The starting design is a 112-residue nanobody set against an acyl carrier protein from Actinomycetes. Every structure and binding outcome here is a computational prediction, unsupported by any affinity measurement.

Target sequence: MTTEGIIEILTDMGVATDDIDDSSSMRETLGLDSTEMVELRLEIKEKYGVVLDFAAQPDFTVGELAALVSSGHTVRAE

Starting nanobody, numbered sequentially like the target: EVQLVESGGGLVQAGGSLRLSCVASGISLENEVLAWYRQPPGNERDWVATIYDTIAYYADSVKGRFTVSRDNAKNTLYLQMNSLEPEDTATYYCWDLIAGIWGQGTLVTVSS

Modelled complex:
Amino acid sequence: MTTEGIIEILTDMGVATDDIDDSSSMRETLGLDSTEMVELRLEIKEKYGVVLDFAAQPDFTVGELAALVSSGHTVRAE
Amino acid sequence: EVQLVESGGGLVQAGGSLRLSCVASGISLENEVLAWYRQPPGNERDWVATIYDTIAYYADSVKGRFTVSRDNAKNTLYLQMNSLEPEDTATYYCWDLIAGIWGQGTLVTVSS
């Protein structure tokens, strides 16, 4: 699992990825709206089996997503 | 009860170094996805670094100066901060992305 897979998903969603680095955050840096964030969650779940929890953490950097995907773990907000 | 407790903060002169610790109880940090965040006075929490296993990711502003690591035997996450600058002044928090748990924070003040 690498950042390359995260970037590929973003590119397929139509996000400009030329200047992405590990600190680029989905909402703040890349400007994903609520619909795009839902799509990102679905794509990561489908491709990697990892469920993002936006209630616990509303924004993620590329580095955080790469680490979560590598771990294979799901965050639960209860 | 699961807790994360940060320590090691303090007052340091620019150019100095500090090592922060985050000790976990009630949960093993092994196999967790762990992060350091910081909140400068009057500002929002900013991402600093994330680690899973032996792989770490850093904010551009701290690359080359900060190193995140952990000691599974001590159930402790570390942040080694070198070449500190006044803009590094913040309350530093450890965060477990899997368990959804924040520490209480430790204040670092870097004087010029």

The nanobody lies along a target helix running from about G63 to S71. Its V33 (CDR1), T50, Y52 and Y57 (CDR2) and L97 (CDR3) cover this helix, while framework W47 reaches from the target's E64 to the loop residues D22, S23 and T61. The binder's Y37 hydrogen-bonds to the target's Q57 and E64, and its W95 to Q57.

With L97I and I98M in CDR3, the target is predicted to be engaged far worse than by the starting design, which remains the baseline. L97 rests on the target's E64 and L68, and I98 on its H73, but the variant cannot be placed reliably. Both new residues are hydrophobic, so the difficulty may lie in shape.

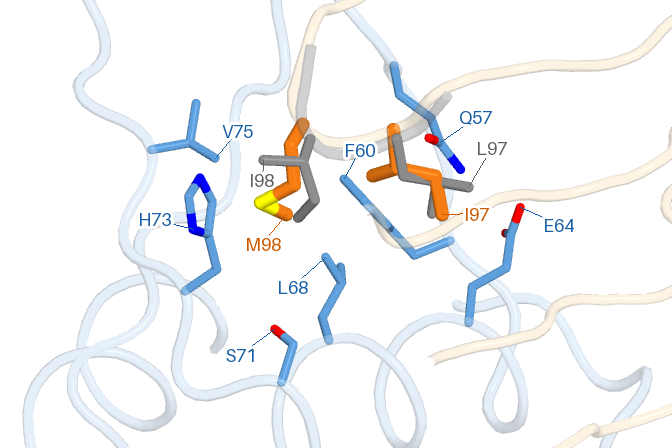
L97I and I98M near the target's E64, L68 and H73, with old side chains gray, new ones orange and target residues blue. These views use one predicted model apiece and draw its polar contacts as dashes; only those that persist from model to model count as bonds in the text.

The T50V, I98L and A99I substitutions boost predicted affinity, and this design becomes the baseline. In CDR2, T50 meets only the target's E64, whereas valine also reaches G63 and A67. Trading a hydroxyl for a methyl plausibly suits this flat, nonpolar patch, although the three changes are not separated. Binder L98 keeps the contact with target H73, I99 just grazes R76, and Y37 loses its hydrogen bond to Q57.

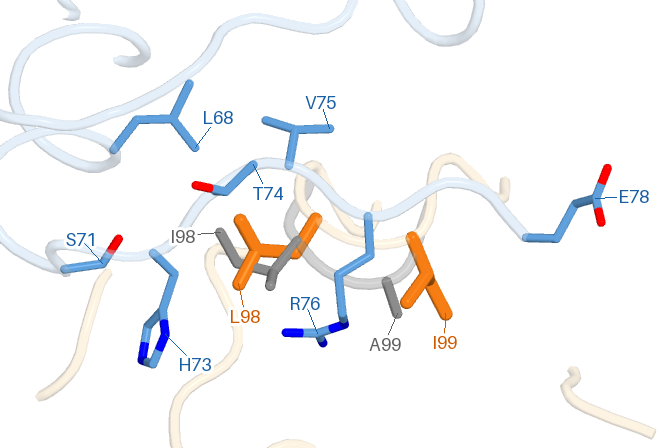
I98L and A99I beside the target's H73, V75 and R76.

The predicted verdict on Y52F, Y57V and L98G is greatly reduced binding. In the baseline, Y52 lies on the target's S70 and S71, Y57 spans D22, G63, A66 and A67, and L98 meets H73. No dependable complex emerges, perhaps because all three substitutions remove atoms from contacting side chains.

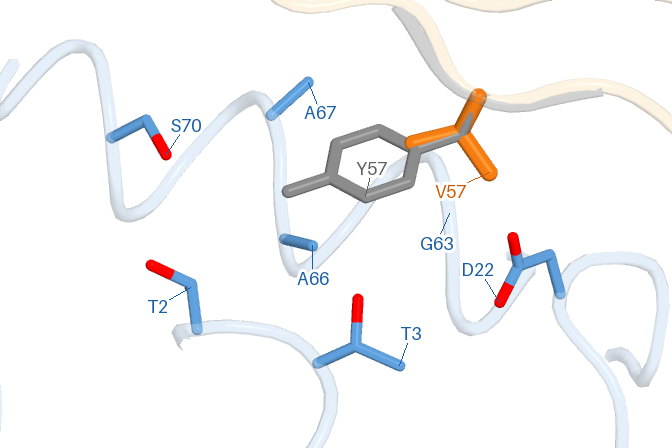
Y57V overlaid on the earlier pose, near the target's D22, G63, A66 and A67.

With L97N and I99Y in place, modelled engagement is far worse than the baseline's, and the binding mode is unresolved. The binder's L97 sits against the target's F60, E64 and L68, a largely hydrophobic site that would compensate an amide poorly for lost water. Tyrosine also adds bulk where I99 only brushes target R76.

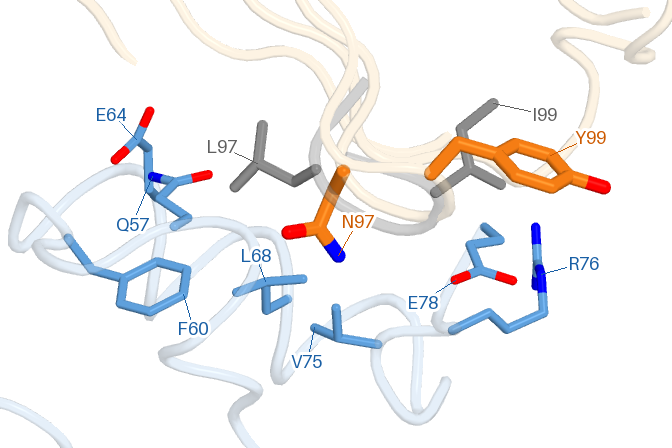
L97N and I99Y overlaid on the earlier pose, near the target's F60, L68 and R76.

The A56I substitution in the binder's CDR2 spares predicted affinity and is not carried forward. Neither side chain makes steady contact with the target. Elsewhere, binder L97 gains target Q57, while Y57 leaves A67, D60 leaves D21 and K63 loses a salt bridge to D22, with no clear net effect.

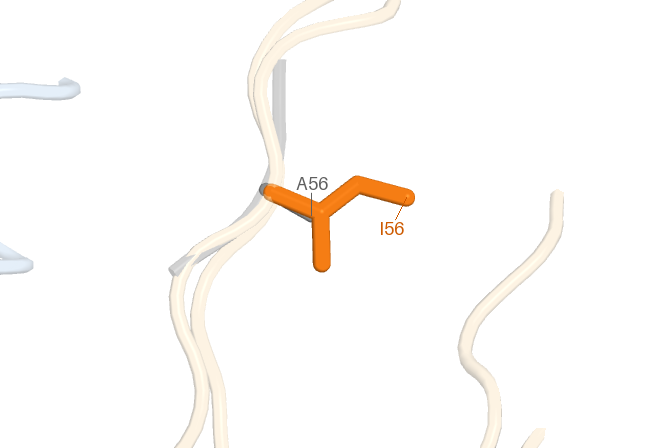
A56I, with no target residue close enough to be drawn.

For V50S, Y58V and L97I, the computed verdict is sharply reduced binding, with no trustworthy placement. Serine offers less nonpolar surface than V50 to the target's G63 and A67, and isoleucine moves the branch point of the side chain lying on F60 and L68. Either could matter more than losing binder Y58, which hardly reaches target D22.

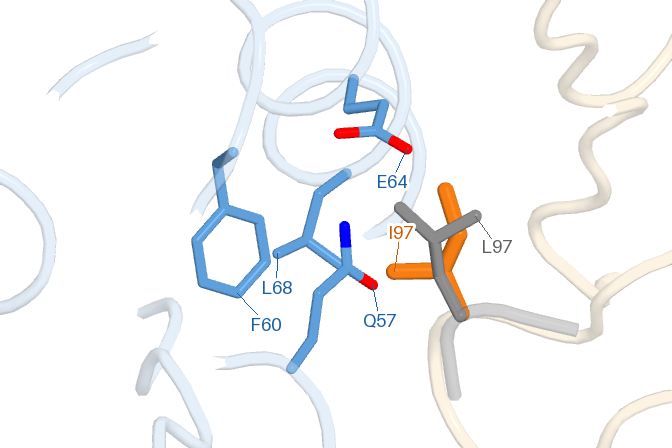
L97I beside the target's Q57, F60, E64 and L68.

With A35P, Y52F and Y57T, the target is expected to be engaged far worse than by the baseline, and the complex is poorly defined. The binder's A35 only skims target E64, but proline may distort its strand. Y52F removes a hydroxyl near the target's S70 and S71, and threonine is probably too short to cover the helix as Y57 does.

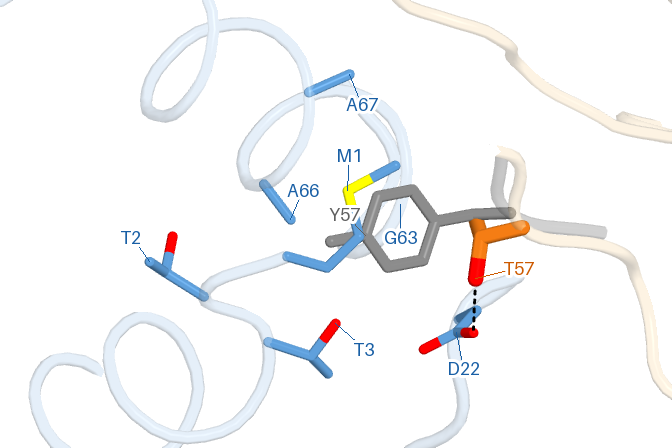
Y57T near the target's D22, G63, A66 and A67.

The Y57D and A59L substitutions severely compromise predicted affinity and leave the docking uncertain. Aspartate replaces the binder's ring with a charge facing the target's nonpolar A66 and A67 and acidic D22, a likely mismatch. Leucine may also crowd target S23, which A59 lightly touches.

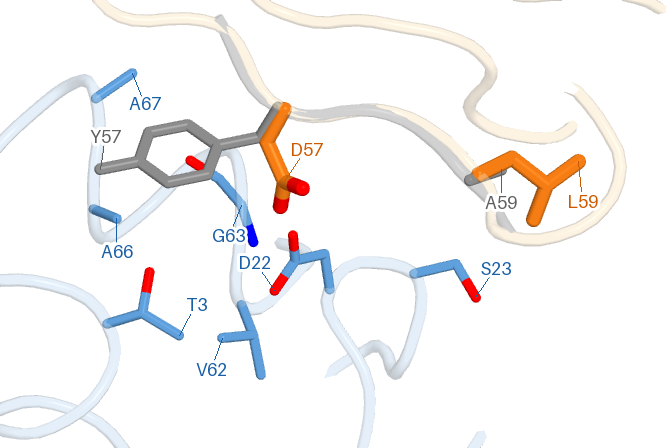
Y57D and A59L overlaid on the earlier pose, near the target's D22, S23, A66 and A67.

The modelled verdict on L97E and I99W is greatly reduced binding, again without a reliable pose. Glutamate would put a charge against the target's F60 and L68 and beside its E64, where leucine packs without either penalty. The large tryptophan replacing I99 near target R76 may contribute.

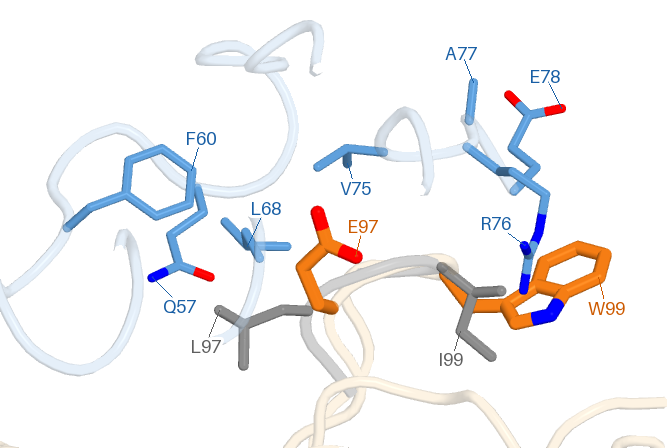
L97E and I99W overlaid on the earlier pose, near the target's F60, L68 and R76.

With Y57F, L98M and I99A, the target is predicted to be engaged about as well as by the baseline, which is retained. Binder F57 loses target D22 but still covers G63, A66 and A67, suggesting that the tyrosine hydroxyl is dispensable. M98 keeps the contact with target H73, while A99 gives up the marginal one with R76. Methionine's acceptability here casts suspicion on L97I in the earlier L97I/I98M design.

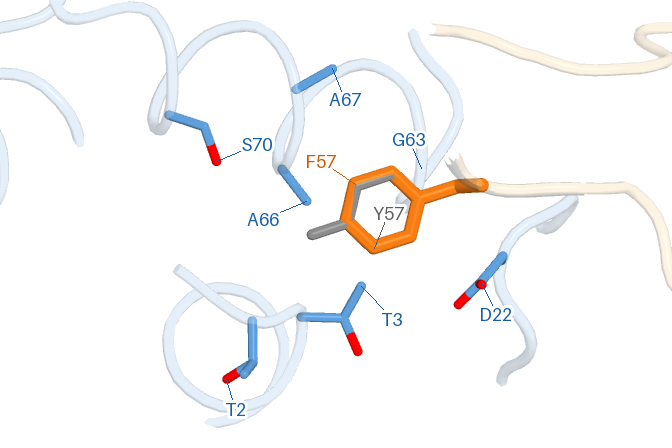
Y57F against the target's G63, A66 and A67, with D22 nearby.

The V50T and Y52W substitutions heavily compromise computed affinity, and the nanobody finds no well-defined position. Threonine restores a hydroxyl where valine meets the target's G63, E64 and A67, and tryptophan may be too large for the place Y52 occupies on S70 and S71.

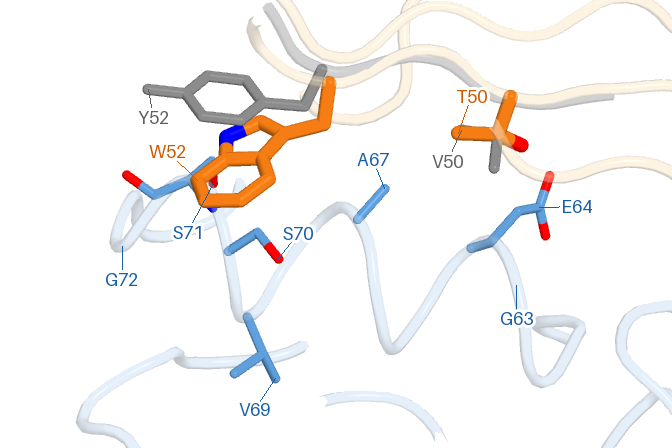
V50T and Y52W overlaid on the earlier pose, near the target's G63, E64, A67, S70 and S71.

The predicted verdict on N31D and V50T is reduced binding. In CDR1, D31 grazes the target's H73 just as N31 does, but T50 retains only E64, giving up G63 and A67. This reverses the earlier gain in contacts and points to valine's extra methyl as useful, though a cost from the new charge is not excluded.

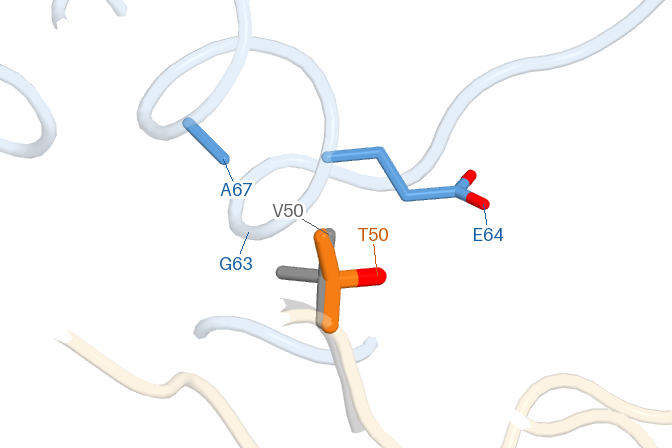
V50T beside the target's G63, E64 and A67.

With I55D and Y57L in CDR2, modelled engagement is better than the baseline's, and both are carried forward. Whereas I55 scarcely meets target S70, D55 packs against the target's M1 and hydrogen-bonds to its backbone. L57 trades the tyrosine's contacts with D22, A66 and A67 for M1, while keeping G63. Together they appear to secure the start of the target chain, outweighing the loss of binder D60's contact with D21 and K63's salt bridge to D22.

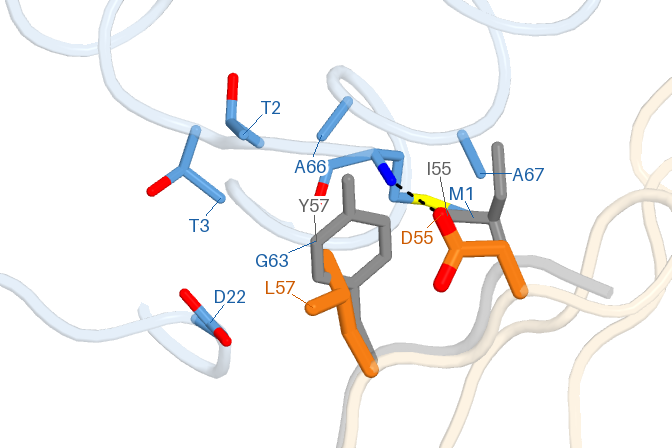
I55D and Y57L near the target's M1, T2, T3 and G63.

The V50R, W95G and L98I substitutions greatly compromise expected affinity, and no credible arrangement is found. Arginine could in principle pair with the target's E64, but probably lacks room where V50 fits against the helix. Glycine removes W95's packing and hydrogen bond with target Q57. Isoleucine, already seen at binder position 98, replaces a leucine that now contacts the target's H73 and V75 and shares a backbone hydrogen bond with R76.

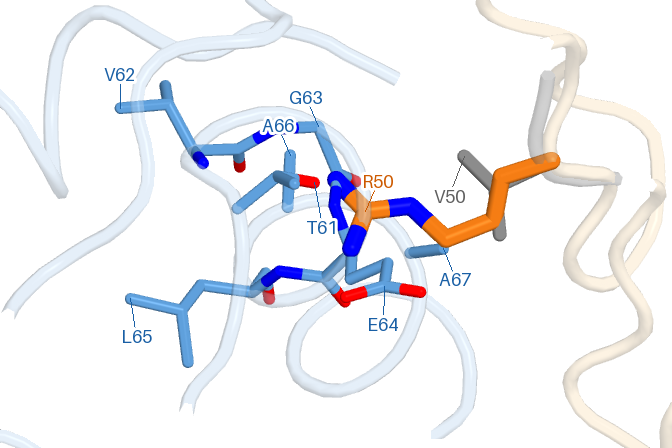
V50R overlaid on the earlier pose, near the target's G63, E64 and A67.

The computed verdict on N31E is essentially unchanged binding, so the baseline stands. A glancing contact with the target's H73 becomes a hydrogen bond involving the binder's backbone, evidently to little effect at this edge of the interface.

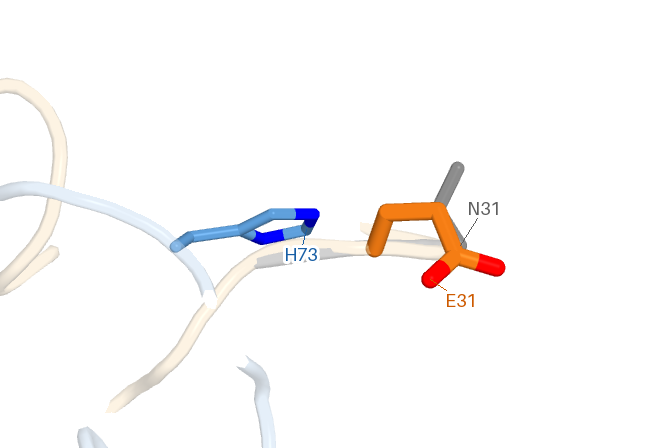
N31E beside the target's H73.

With G100N in CDR3, the target is predicted to be engaged better than by the baseline, and the substitution is kept. Glycine makes no steady contact, and asparagine only brushes the target's A56 and P58. The larger change is at binder W95, which leaves target Q57, hydrogen bond included, to pack on P58, F60 and E64. The benefit may therefore be indirect, with a less flexible loop seating the indole on more hydrophobic surface.

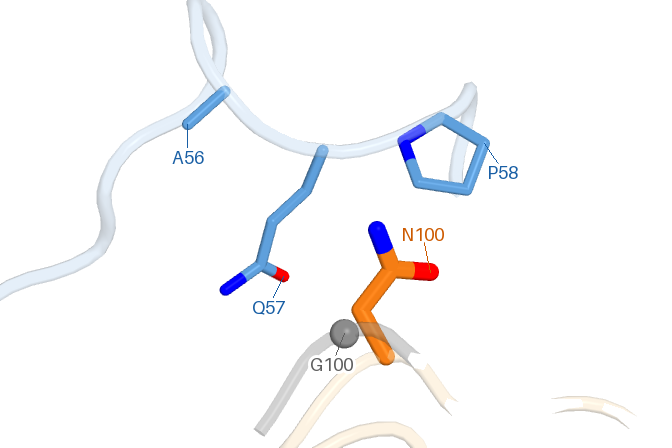
G100N near the target's A56, Q57 and P58.

The A56I substitution, made on this new baseline, sharply compromises predicted affinity and leaves the pose undetermined. The binder's A56 now grazes target M1 and lies between D55 and L57, so crowding is conceivable, but so faint a contact does not account for the loss.

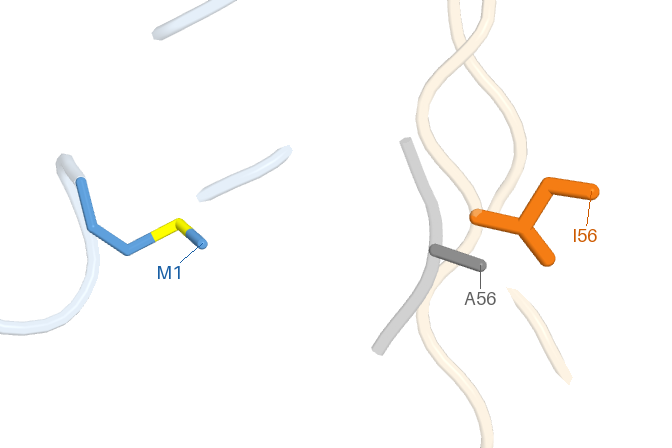
A56I near the target's M1.

For N31E, A35S and A56I together, the modelled verdict is roughly unchanged binding, and none is kept. Binder S35 turns alanine's marginal contact with target E64 into a hydrogen bond, E31 newly grazes H73, and V50 loses G63. I56 skims target M1 as alanine does, which argues against a simple clash in the preceding design. Compensation by S35 is possible but not established.

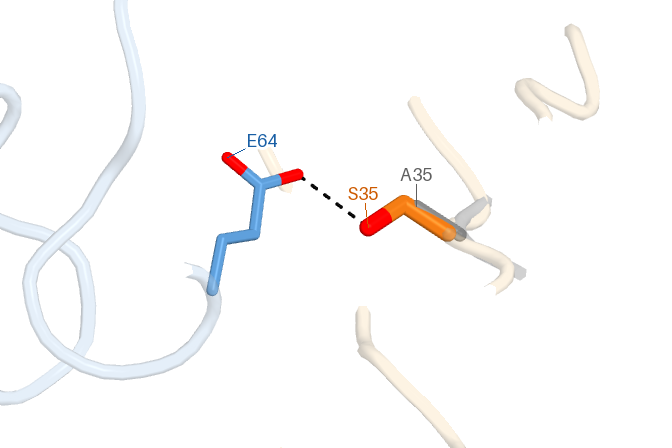
A35S beside the target's E64.

With Y52N, D55N and N100G, predicted engagement is far worse than the baseline's. In place of the ring on the target's S70 and S71, N52 hydrogen-bonds to S70 and the A67 backbone and packs on A67 and S71. N55 stays against target M1 but loses the hydrogen bond. With glycine restored, the light contacts with target A56 and P58 vanish, and W95 leaves P58, F60 and E64 to bond with Q57 again. The new hydrogen bonds apparently cannot offset these losses.

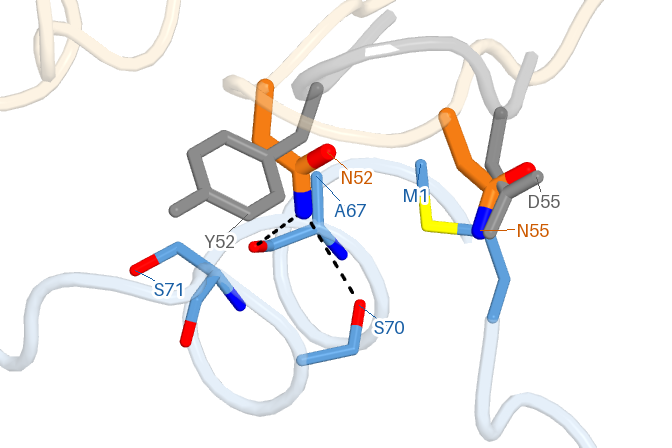
Y52N and D55N near the target's M1, A67, S70 and S71.

The best design overall carries T50V, I55D, Y57L, I98L, A99I and G100N. It is predicted to bind far better than the starting nanobody, with a confidently modelled interface.

Final sequence: EVQLVESGGGLVQAGGSLRLSCVASGISLENEVLAWYRQPPGNERDWVAVIYDTDALYADSVKGRFTVSRDNAKNTLYLQMNSLEPEDTATYYCWDLLINIWGQGTLVTVSS

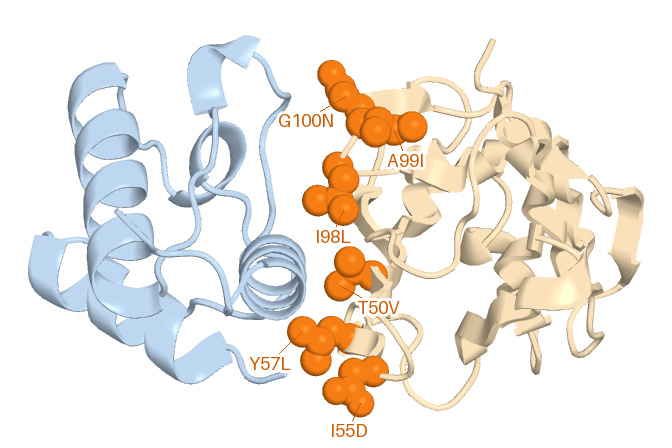
The final complex, with the target pale blue, the binder pale orange and side chains that differ from the start as orange spheres.

The predictions favor close, mostly nonpolar coverage of the target's G63–S71 helix and neighboring F60. On the binder, this means V33 on A67 and L68, W47 bridging helix and loops, Y37 hydrogen-bonding to E64, a compact valine at 50, tyrosine at 52 and leucine at 97. Position 57 suits leucine or an aromatic ring, with D55 and L57 together holding the target's M1. Asparagine at 100 is favored, apparently for seating W95 on the target's P58 and F60. Binder positions 31, 98 and 99 allow some variation.

The predictions disfavor polar or charged residues at binder positions 50 and 97, isoleucine at 97, short side chains at 57 and replacement of Y52, although all of these were tested alongside other substitutions. Isoleucine at 56 is at best neutral. Extra hydrogen bonds do not reliably improve modelled binding, and the like-charge pairings of binder E44 with target E28 and binder D60 with target D21 remain untested.